# An antibody Fv against a Commensalibacter communis HTH crp-type domain-containing protein

Target sequence: MTKIENNGQIVKKEVFKVIVCNTKKIIEDEFDILSEYSQEVLCILLTIKKNLRKDCNEEIQISFEELCHYSDEDFISVTLLSLSDVRKSAQQLEAKGYLIRDKDGFLMLAQRDV

Starting Fv, numbered sequentially along each chain: VH: QVQLQESGPGLVAPSQSLSITCTVSGFSLTRKKVNWVRQPPGKGLEWLGMISREGTTSYNSALKSRLSISKDNSKSQVFLKMNSLHTDDTARYYCARSSMSALDYWGQGTTLTVSS VL: DIVLTQSPASLSASVGETVTITCRASGNILRMLAWYQQKQGKSPQLLVYYASNLADGVPSRFSGSGSGTQYSLKINSLQPEDFGSYYCQHGRRSSSTFGGGTKLEIK

Here is the predicted structure of the unmutated complex.
């Protein structure tokens, strides 16, 4: 768990938070220039969002380390992401506007502007 | 408007080499990957390989010893070379652009016949 | 390499019927799956990408679904122009394979 600092800086947690929301639309040309690992991290988070129960305010938190071994009912953990690759992917996805930090320091899928 | 067009020799003898050129327009080879796919007569699609924006290549593992893909970004051209041809390499050869891991635009294809 | 097992290999149906074609992957492809239609003598055309997104100009009677290793293409209210061959394809990590294809014949 990442510490929260009280020095006026947001503590950056190495944890994704996924909620039911309308996410930023993926633009093909912007997606295609992401690294392959960033593409996979984004696709994993979008898959988790798609599987959330929409009739309740379901929220899933998944750490960067947990994402390295991502699995679902059908998934065999034969394709792993390193923690370094997840960190680099999170940085790229945030820089490109696919992820945003919330007030508690969690990384979230960016929501669609109205 | 995105377009891809293949150009190749049509007929080649066994054991010789194939060279096919894909000429693209409407997009830059520095922004999109290009794939090669073939289809033998009456059969399904077989992926051969691709070249990335940066020039990195990936190949069908069953064919990789015979394949080479390269490109010239300034000429908007992608090249497929295949060595040691067999008669069962007879097929229609396509180039196709990748976007979001799918092949969104395809050329019309060029037919290669490998025959003595 | 990830193998895509597509079924059925062939299918006959009448205009107005609903059909479903399936594609099973030997490993997780993270919804990086596409569907193509190929009419005889023509190049393949993209129908669906990212498992469920329709390509531009594709009629809404086509739909894709699935996640993990199990994916489907559904065609509602078949039209005469829908006959031809259908292929699934994965594109994970700059590698690709196609399913074996499904030939759809309309009576």
């Amino acid at each position: 768990m990442t510490k929260i600092e009280n020095n006026g800086q947001i503590v950056k947690k190495e944890v994704f938070k996924v909620i039911v929301c309308n996410t930023k639309k993926i633009i093909e040309d912007e997606f295609d220039i992401l690294s392959e690992y960033s593409q996979e991290v984004l696709c994993i988070l979008l898959t988790i969002k798609k599987n959330l129960r929409k009739d309740c305010n379901e929220e899933i938190q998944i750490s960067f380390e947990e994402l390295c071994h991502y699995s679902d009912e059908d998934f065999i953990s034969v394709t792993l992401l390193s923690l370094s690759d997840v960190r680099k992917s999170a940085q790229q996805l945030e820089a490109k506007g696919y992820l945003i930090r919330d007030k508690d320091g969690f990384l979230m899928l960016a929501q669609r502007d109205v | 408007q995105v377009q891809l067009q293949e150009s190749g020799p049509g007929l080649v003898a066994p054991s010789q080499s194939l060279s096919i050129t894909c000429t693209v327009s409407g997009f830059s080879l520095t922004r999109k990957k290009v794939n090669w796919v073939r289809q033998p007569p009456g059969k399904g699609l077989e992926w051969l390989g691709m070249i990335s924006r940066e020039g990195t290549t990936s190949y069908n593992s069953a064919l990789k010893s015979r394949l080479s893909i390269s490109k010239d970004n300034s000429k908007s051209q992608v090249f497929l070379k295949m060595n040691s041809l067999h008669t069962d390499d007879t097929a229609r050869y396509y180039c196709a652009r990748s976007s979001m891991s799918a092949l969104d635009y395809w050329g019309q294809g060029t037919t290669l016949t490998v025959s003595s | 390499d990830i193998v895509l097992t597509q079924s059925p290999a062939s299918l006959s149906a009448s205009v107005g019927e609903t059909v479903t074609i399936t594609c099973r992957a030997s490993g997780n492809i993270l919804r990086m799956l596409a569907w193509y239609q190929q009419k005889q003598g023509k190049s393949p055309q993209l129908l669906v990408y990212y498992a469920s997104n329709l390509a531009d100009g594709v009629p809404s009677r086509f739909s894709g679904s699935g996640s993990g290793t199990q994916y489907s293409l559904k065609i509602n209210s078949l039209q005469p122009e829908d006959f031809g061959s259908y292929y699934c394809q994965h594109g994970r990590r700059s590698s690709s394979t196609f399913g074996g294809g499904t030939k759809l014949e309309i009576k």

All structures here were computed, and the effect of each swap was inferred from those predictions rather than measured.

## CDR-L3 and the acidic surface

The first mutant combined VH K33R with VL R93F, and the prediction, in a word, was worse. VH K33 had formed a salt bridge with target E36, while VL R93 had paired with target E40 and lain against Y37. The mutant had no reliable pose, so its contacts could not be read.

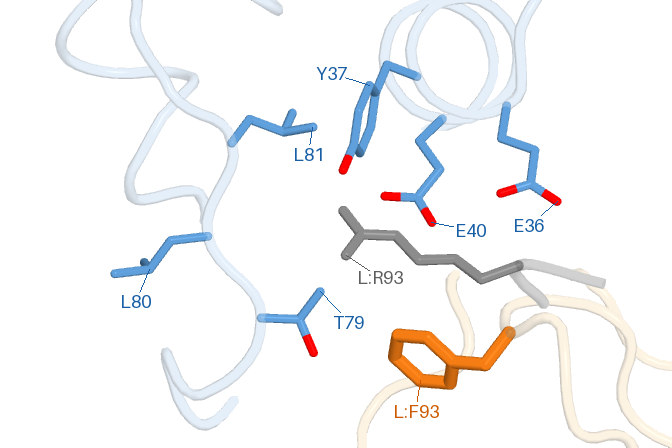
VL R93F overlaid on the earlier design's pose near target E36, Y37 and E40, with the old side chain gray, the new one orange and target residues blue. These views use one predicted model apiece and draw its polar contacts as dashes; some don't hold up in repeat predictions, and the text doesn't count them.

As a result of VL R93F alone, predicted affinity fell sharply, again without a trustworthy pose. Phenylalanine can pack but cannot balance a carboxylate, so losing the salt bridge to target E40 was the likely cost.

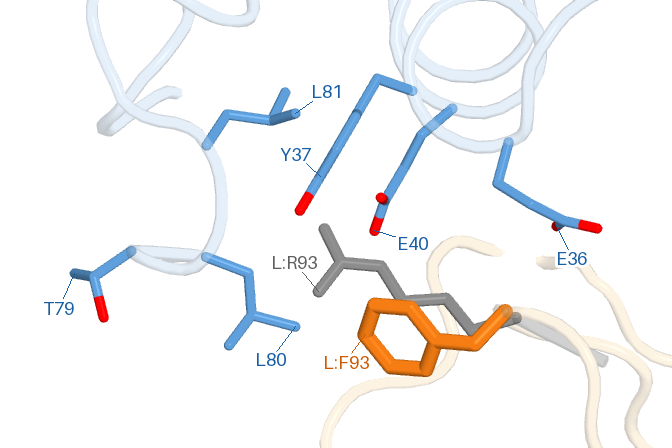
VL R93F beside target E36, Y37 and E40.

The mutant with VH S99A and VL N28S, L30V and R92Y was expected to bind far less avidly than the starting design, and its placement was uncertain. VH S99 had hydrogen-bonded to target E28 and D32, VL N28 had grazed D72, VL L30 had rested on E40 and I44, and VL R92 had made another salt bridge to E40. Removing a hydroxyl and a positive charge from this acidic surface could have hurt, but no swap was isolated.

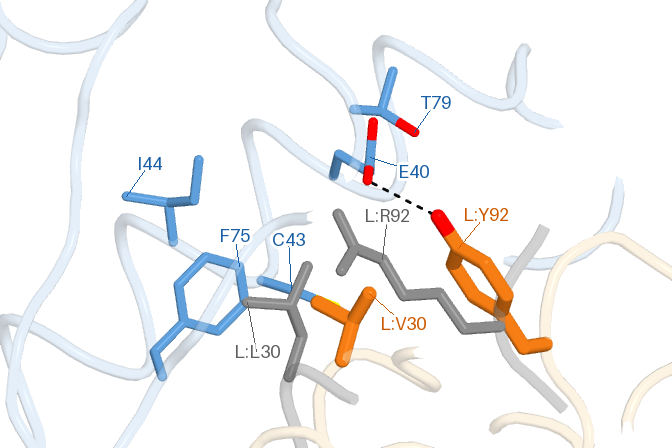
VL L30V and R92Y with target E40, C43, I44, F75 and T79.

With VH R53Y, the modelled complex held about as well as before. Like arginine, tyrosine lay against target I33 and hydrogen-bonded to its backbone, suggesting that charge mattered little here. VH S99 lost its bond to target D32, and the starting design stayed in front.

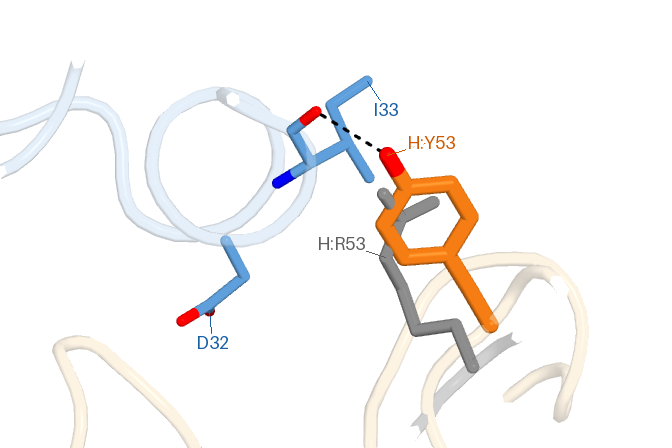
VH R53Y next to target D32 and I33.

The predicted verdict on VL Y50L with R93Y was much worse, and no dependable pose emerged. VL Y50 had covered target C43. Tyrosine at VL 93, like phenylalanine, lacked the charge to pair with target E40, which may have been enough to explain the drop.

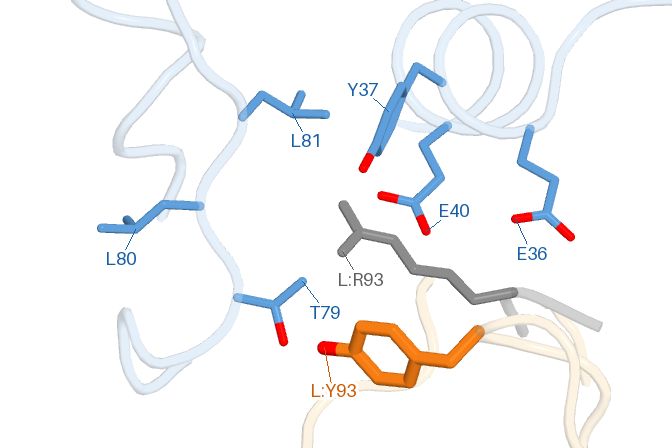
VL R93Y overlaid on the earlier design's pose near target E36, Y37 and E40.

## CDR-L1 and the heavy-chain loops

With VH K33R and VL G27V, predicted affinity rose, making this the best design so far. VH R33 gave up the lysine's salt bridge to target E36 and only brushed Q39. VL V27, however, reached target F75, where glycine had made no steady contact. VL L30 gained target C43 as VL Y50 lost it, and VL M32 traded Q39 and E40 for F31. The added hydrophobic contact was a plausible benefit, though the swaps were not separated.

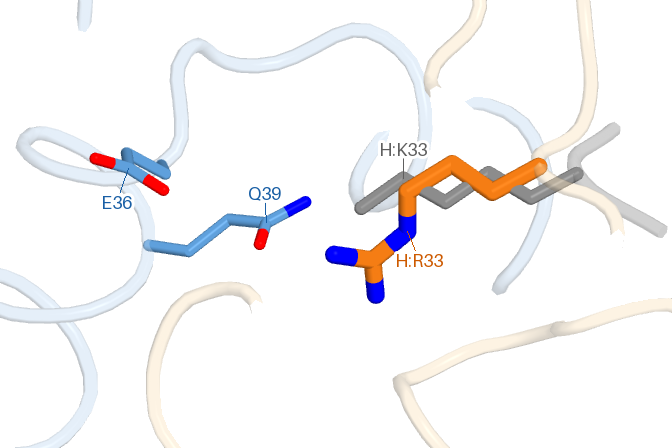
VH R33 replacing lysine in the K33R swap, near target E36 and Q39.

The mutant adding VH K32R and M100W and VL Y49H and R92I was expected to bind far more weakly than the best design so far. VH K32 had bridged target D29 and D32, and VH M100 had nestled against I26, E28 and F31. Framework residue VL Y49 had hydrogen-bonded to target E28, and VL R92 had paired with E40. Tryptophan's bulk or the lost charge could have been responsible, but without a credible pose neither could be singled out.

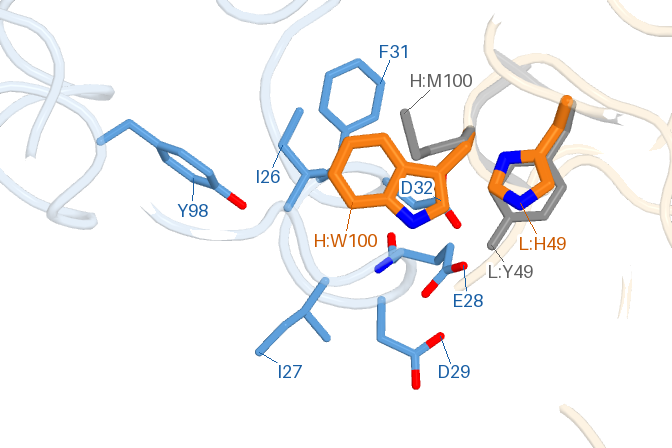
VH M100W and VL Y49H overlaid on the earlier design's pose near target I26, E28, F31 and D32.

Owing to VH R31H and R53K, the predicted complex weakened greatly and had no clear arrangement. VH R31 had only skimmed target D29, D32 and I33, whereas VH R53 had lain on I33 and bonded to the backbone of D32 and I33. Lysine lacks arginine's flat, branched end, but the contacts did not explain so large a loss.

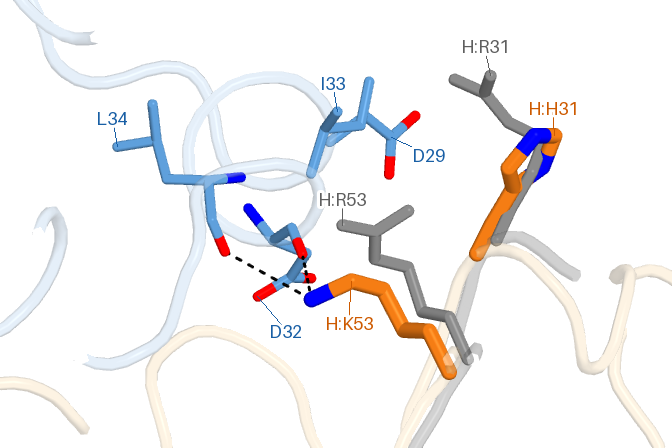
VH R53K and R31H with target D29, D32, I33 and L34.

Summed up briefly, VL L30F alone was predicted to be far worse. Leucine had sat against target E40, C43 and I44 on the helix, and the phenylalanine mutant could not be placed reliably. The ring may have been hard to accommodate among these particular neighbours.

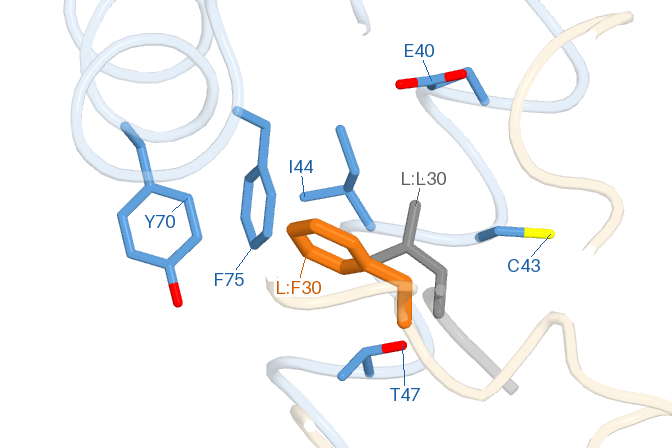
VL L30F near target E40, C43, I44, T47 and Y70.

Following VL V27I and Y49H, computed affinity dropped steeply, leaving no convincing pose. Isoleucine enlarged the side chain that had met target F75, while the shorter histidine might not have reproduced tyrosine's packing and hydrogen bond with target E28. Either could have contributed.

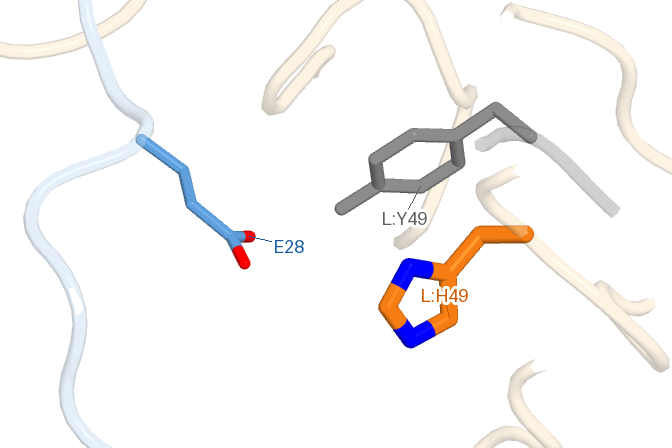
VL Y49H beside target E28.

## Around target I33 and F75

The mutant with VH R31F and R53H and VL Y49F and S94F was expected to bind less avidly than the best design so far. VH F31 and H53 both lay on target I33, but the backbone bonds from VH 53 disappeared. VL F49 and F94 packed against target E28 and E36, where hydroxyls had offered hydrogen bonds, and VL M32 lost target F31. Greasy contact was probably a poor substitute for polar partners beside these carboxylates.

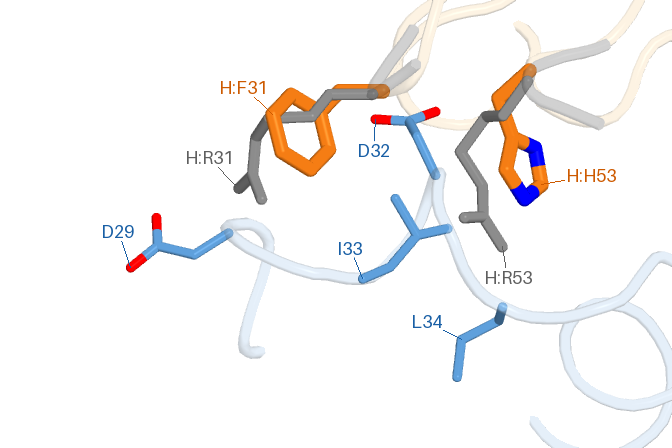
VH R53H and R31F with target D29, D32, I33 and L34.

Owing to VH M100F and the reversion VL V27G, the modelled complex weakened badly and its pose became unreliable. A rigid ring replaced the flexible methionine against target I26, E28 and F31, and glycine removed the side chain touching F75. Both were plausible costs.

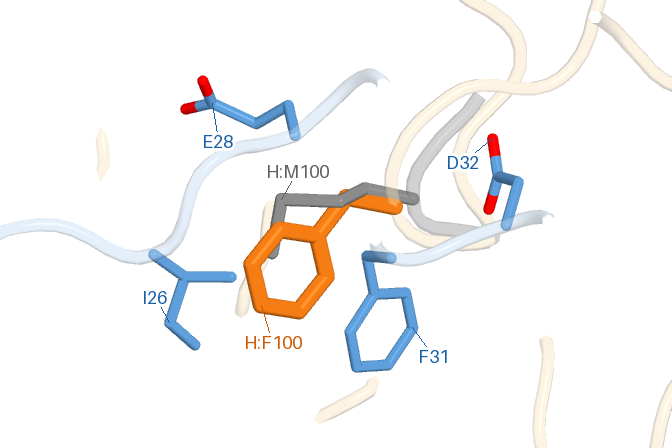
VH M100F among target I26, E28, F31 and D32.

For VH R31K and S99N with VL N28F and R31V, the prediction came down to much worse, with no settled pose. VH R31 had been peripheral, but VH S99 had hydrogen-bonded to target D32, and VL N28 had bonded to D72 while resting on F75. Disturbing these bonds may have outweighed any relief from removing VL R31's positive charge beside target K50.

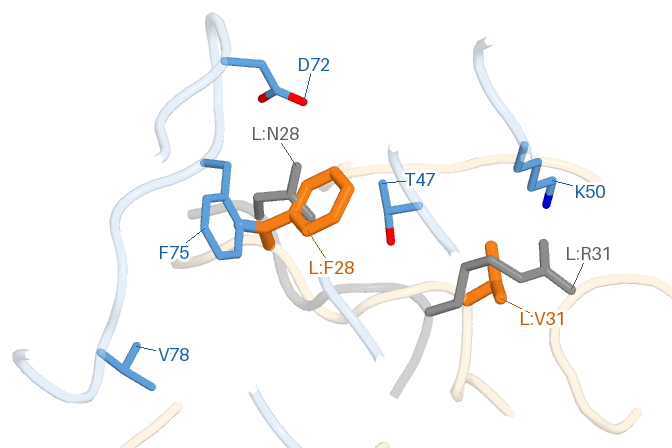
VL N28F and R31V near target T47, K50, D72 and F75.

As a result of VL N28Q, predicted affinity increased, and this mutant became the best design so far. Glutamine kept both the hydrogen bond to target D72 and the packing on F75. Elsewhere, VH R33 gained a bond to target Q39 and VL S67 met K50, so the longer amide may have let the Fv settle a little differently.

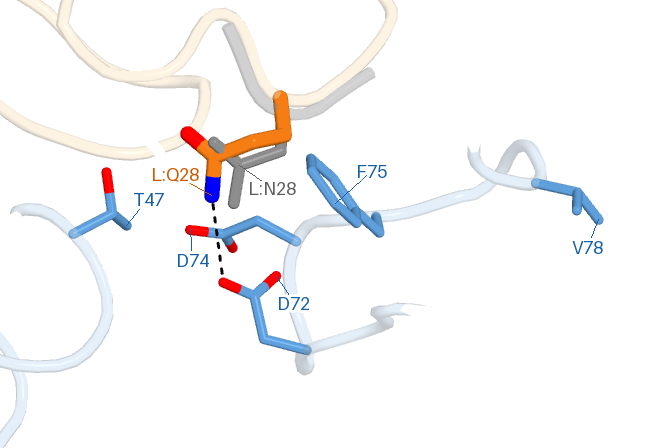
VL N28Q with target T47, D72, D74, F75 and V78.

The mutant adding VH R53H and S98R and VL L30F and R31Q was expected to bind more avidly than the best design so far, and replaced it. VL F30 kept leucine's contacts with target C43, I44 and T47 and also reached Y70. VL Q31 barely met target T47 and K50, removing the clash of like charges. VH H53 kept its packing and backbone bond with target I33 but lost the bond to D32, which VH R98, like the serine before it, only grazed.

VH R33 exchanged target Q39 for the backbone of D32 and L34, and VH R31 settled on I33. VL M32 lost target F31, and VL Y49 lost its bond to E28. No swap could claim the gain, but VL L30F had fared badly alone in an earlier design, so its effect apparently depended on the surrounding sequence.

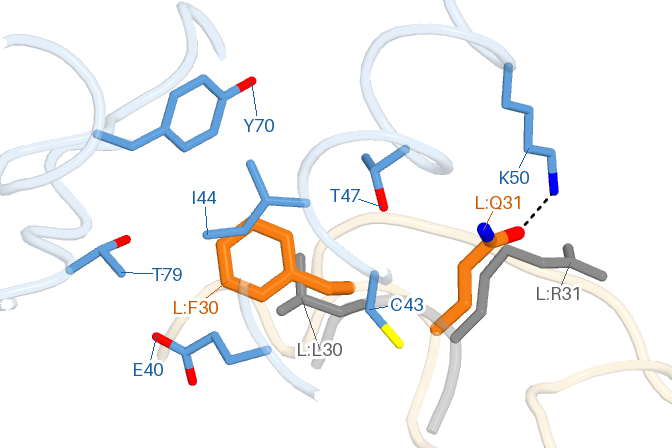
VL L30F and R31Q near target C43, I44, T47, K50 and Y70.

## The whole interface

That last mutant was the best overall, with a confidently modelled interface and far stronger predicted binding than the start. It carried VH K33R, R53H and S98R and VL G27V, N28Q, L30F and R31Q.

Final Fv: VH: QVQLQESGPGLVAPSQSLSITCTVSGFSLTRKRVNWVRQPPGKGLEWLGMISHEGTTSYNSALKSRLSISKDNSKSQVFLKMNSLHTDDTARYYCARRSMSALDYWGQGTTLTVSS VL: DIVLTQSPASLSASVGETVTITCRASVQIFQMLAWYQQKQGKSPQLLVYYASNLADGVPSRFSGSGSGTQYSLKINSLQPEDFGSYYCQHGRRSSSTFGGGTKLEIK

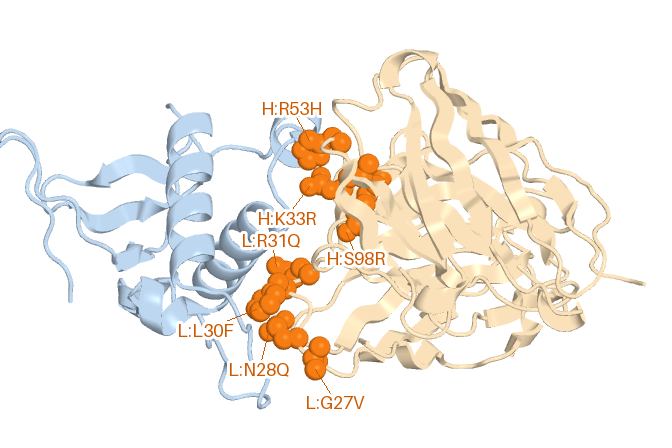
The final complex, with the target pale blue, the binder pale orange and the side chains changed from the start as orange spheres.

The predictions favored positive charge against the target's acidic helices: VH K32 for D29 and D32, and VL R92 and, most clearly, VL R93 for E40. They favored small hydroxyls at VH 99 and VL 94 for target D32 and E36, flexible methionine at VH 100 against I26, E28 and F31, and a flat hydrogen-bonding side chain at VH 53 against I33.

In CDR-L1, they favored glutamine at VL 28 for target D72 and F75, and a hydrophobic side chain at VL 30 against C43 and I44, with phenylalanine succeeding only alongside other swaps, including a neutral VL 31 near K50. Aromatics at VL 93 were consistently disfavored. Aromatics at VH 100, replacements for VL Y49 and lost hydrogen bonds to the target's carboxylates also looked best avoided, although that evidence came only from combined swaps.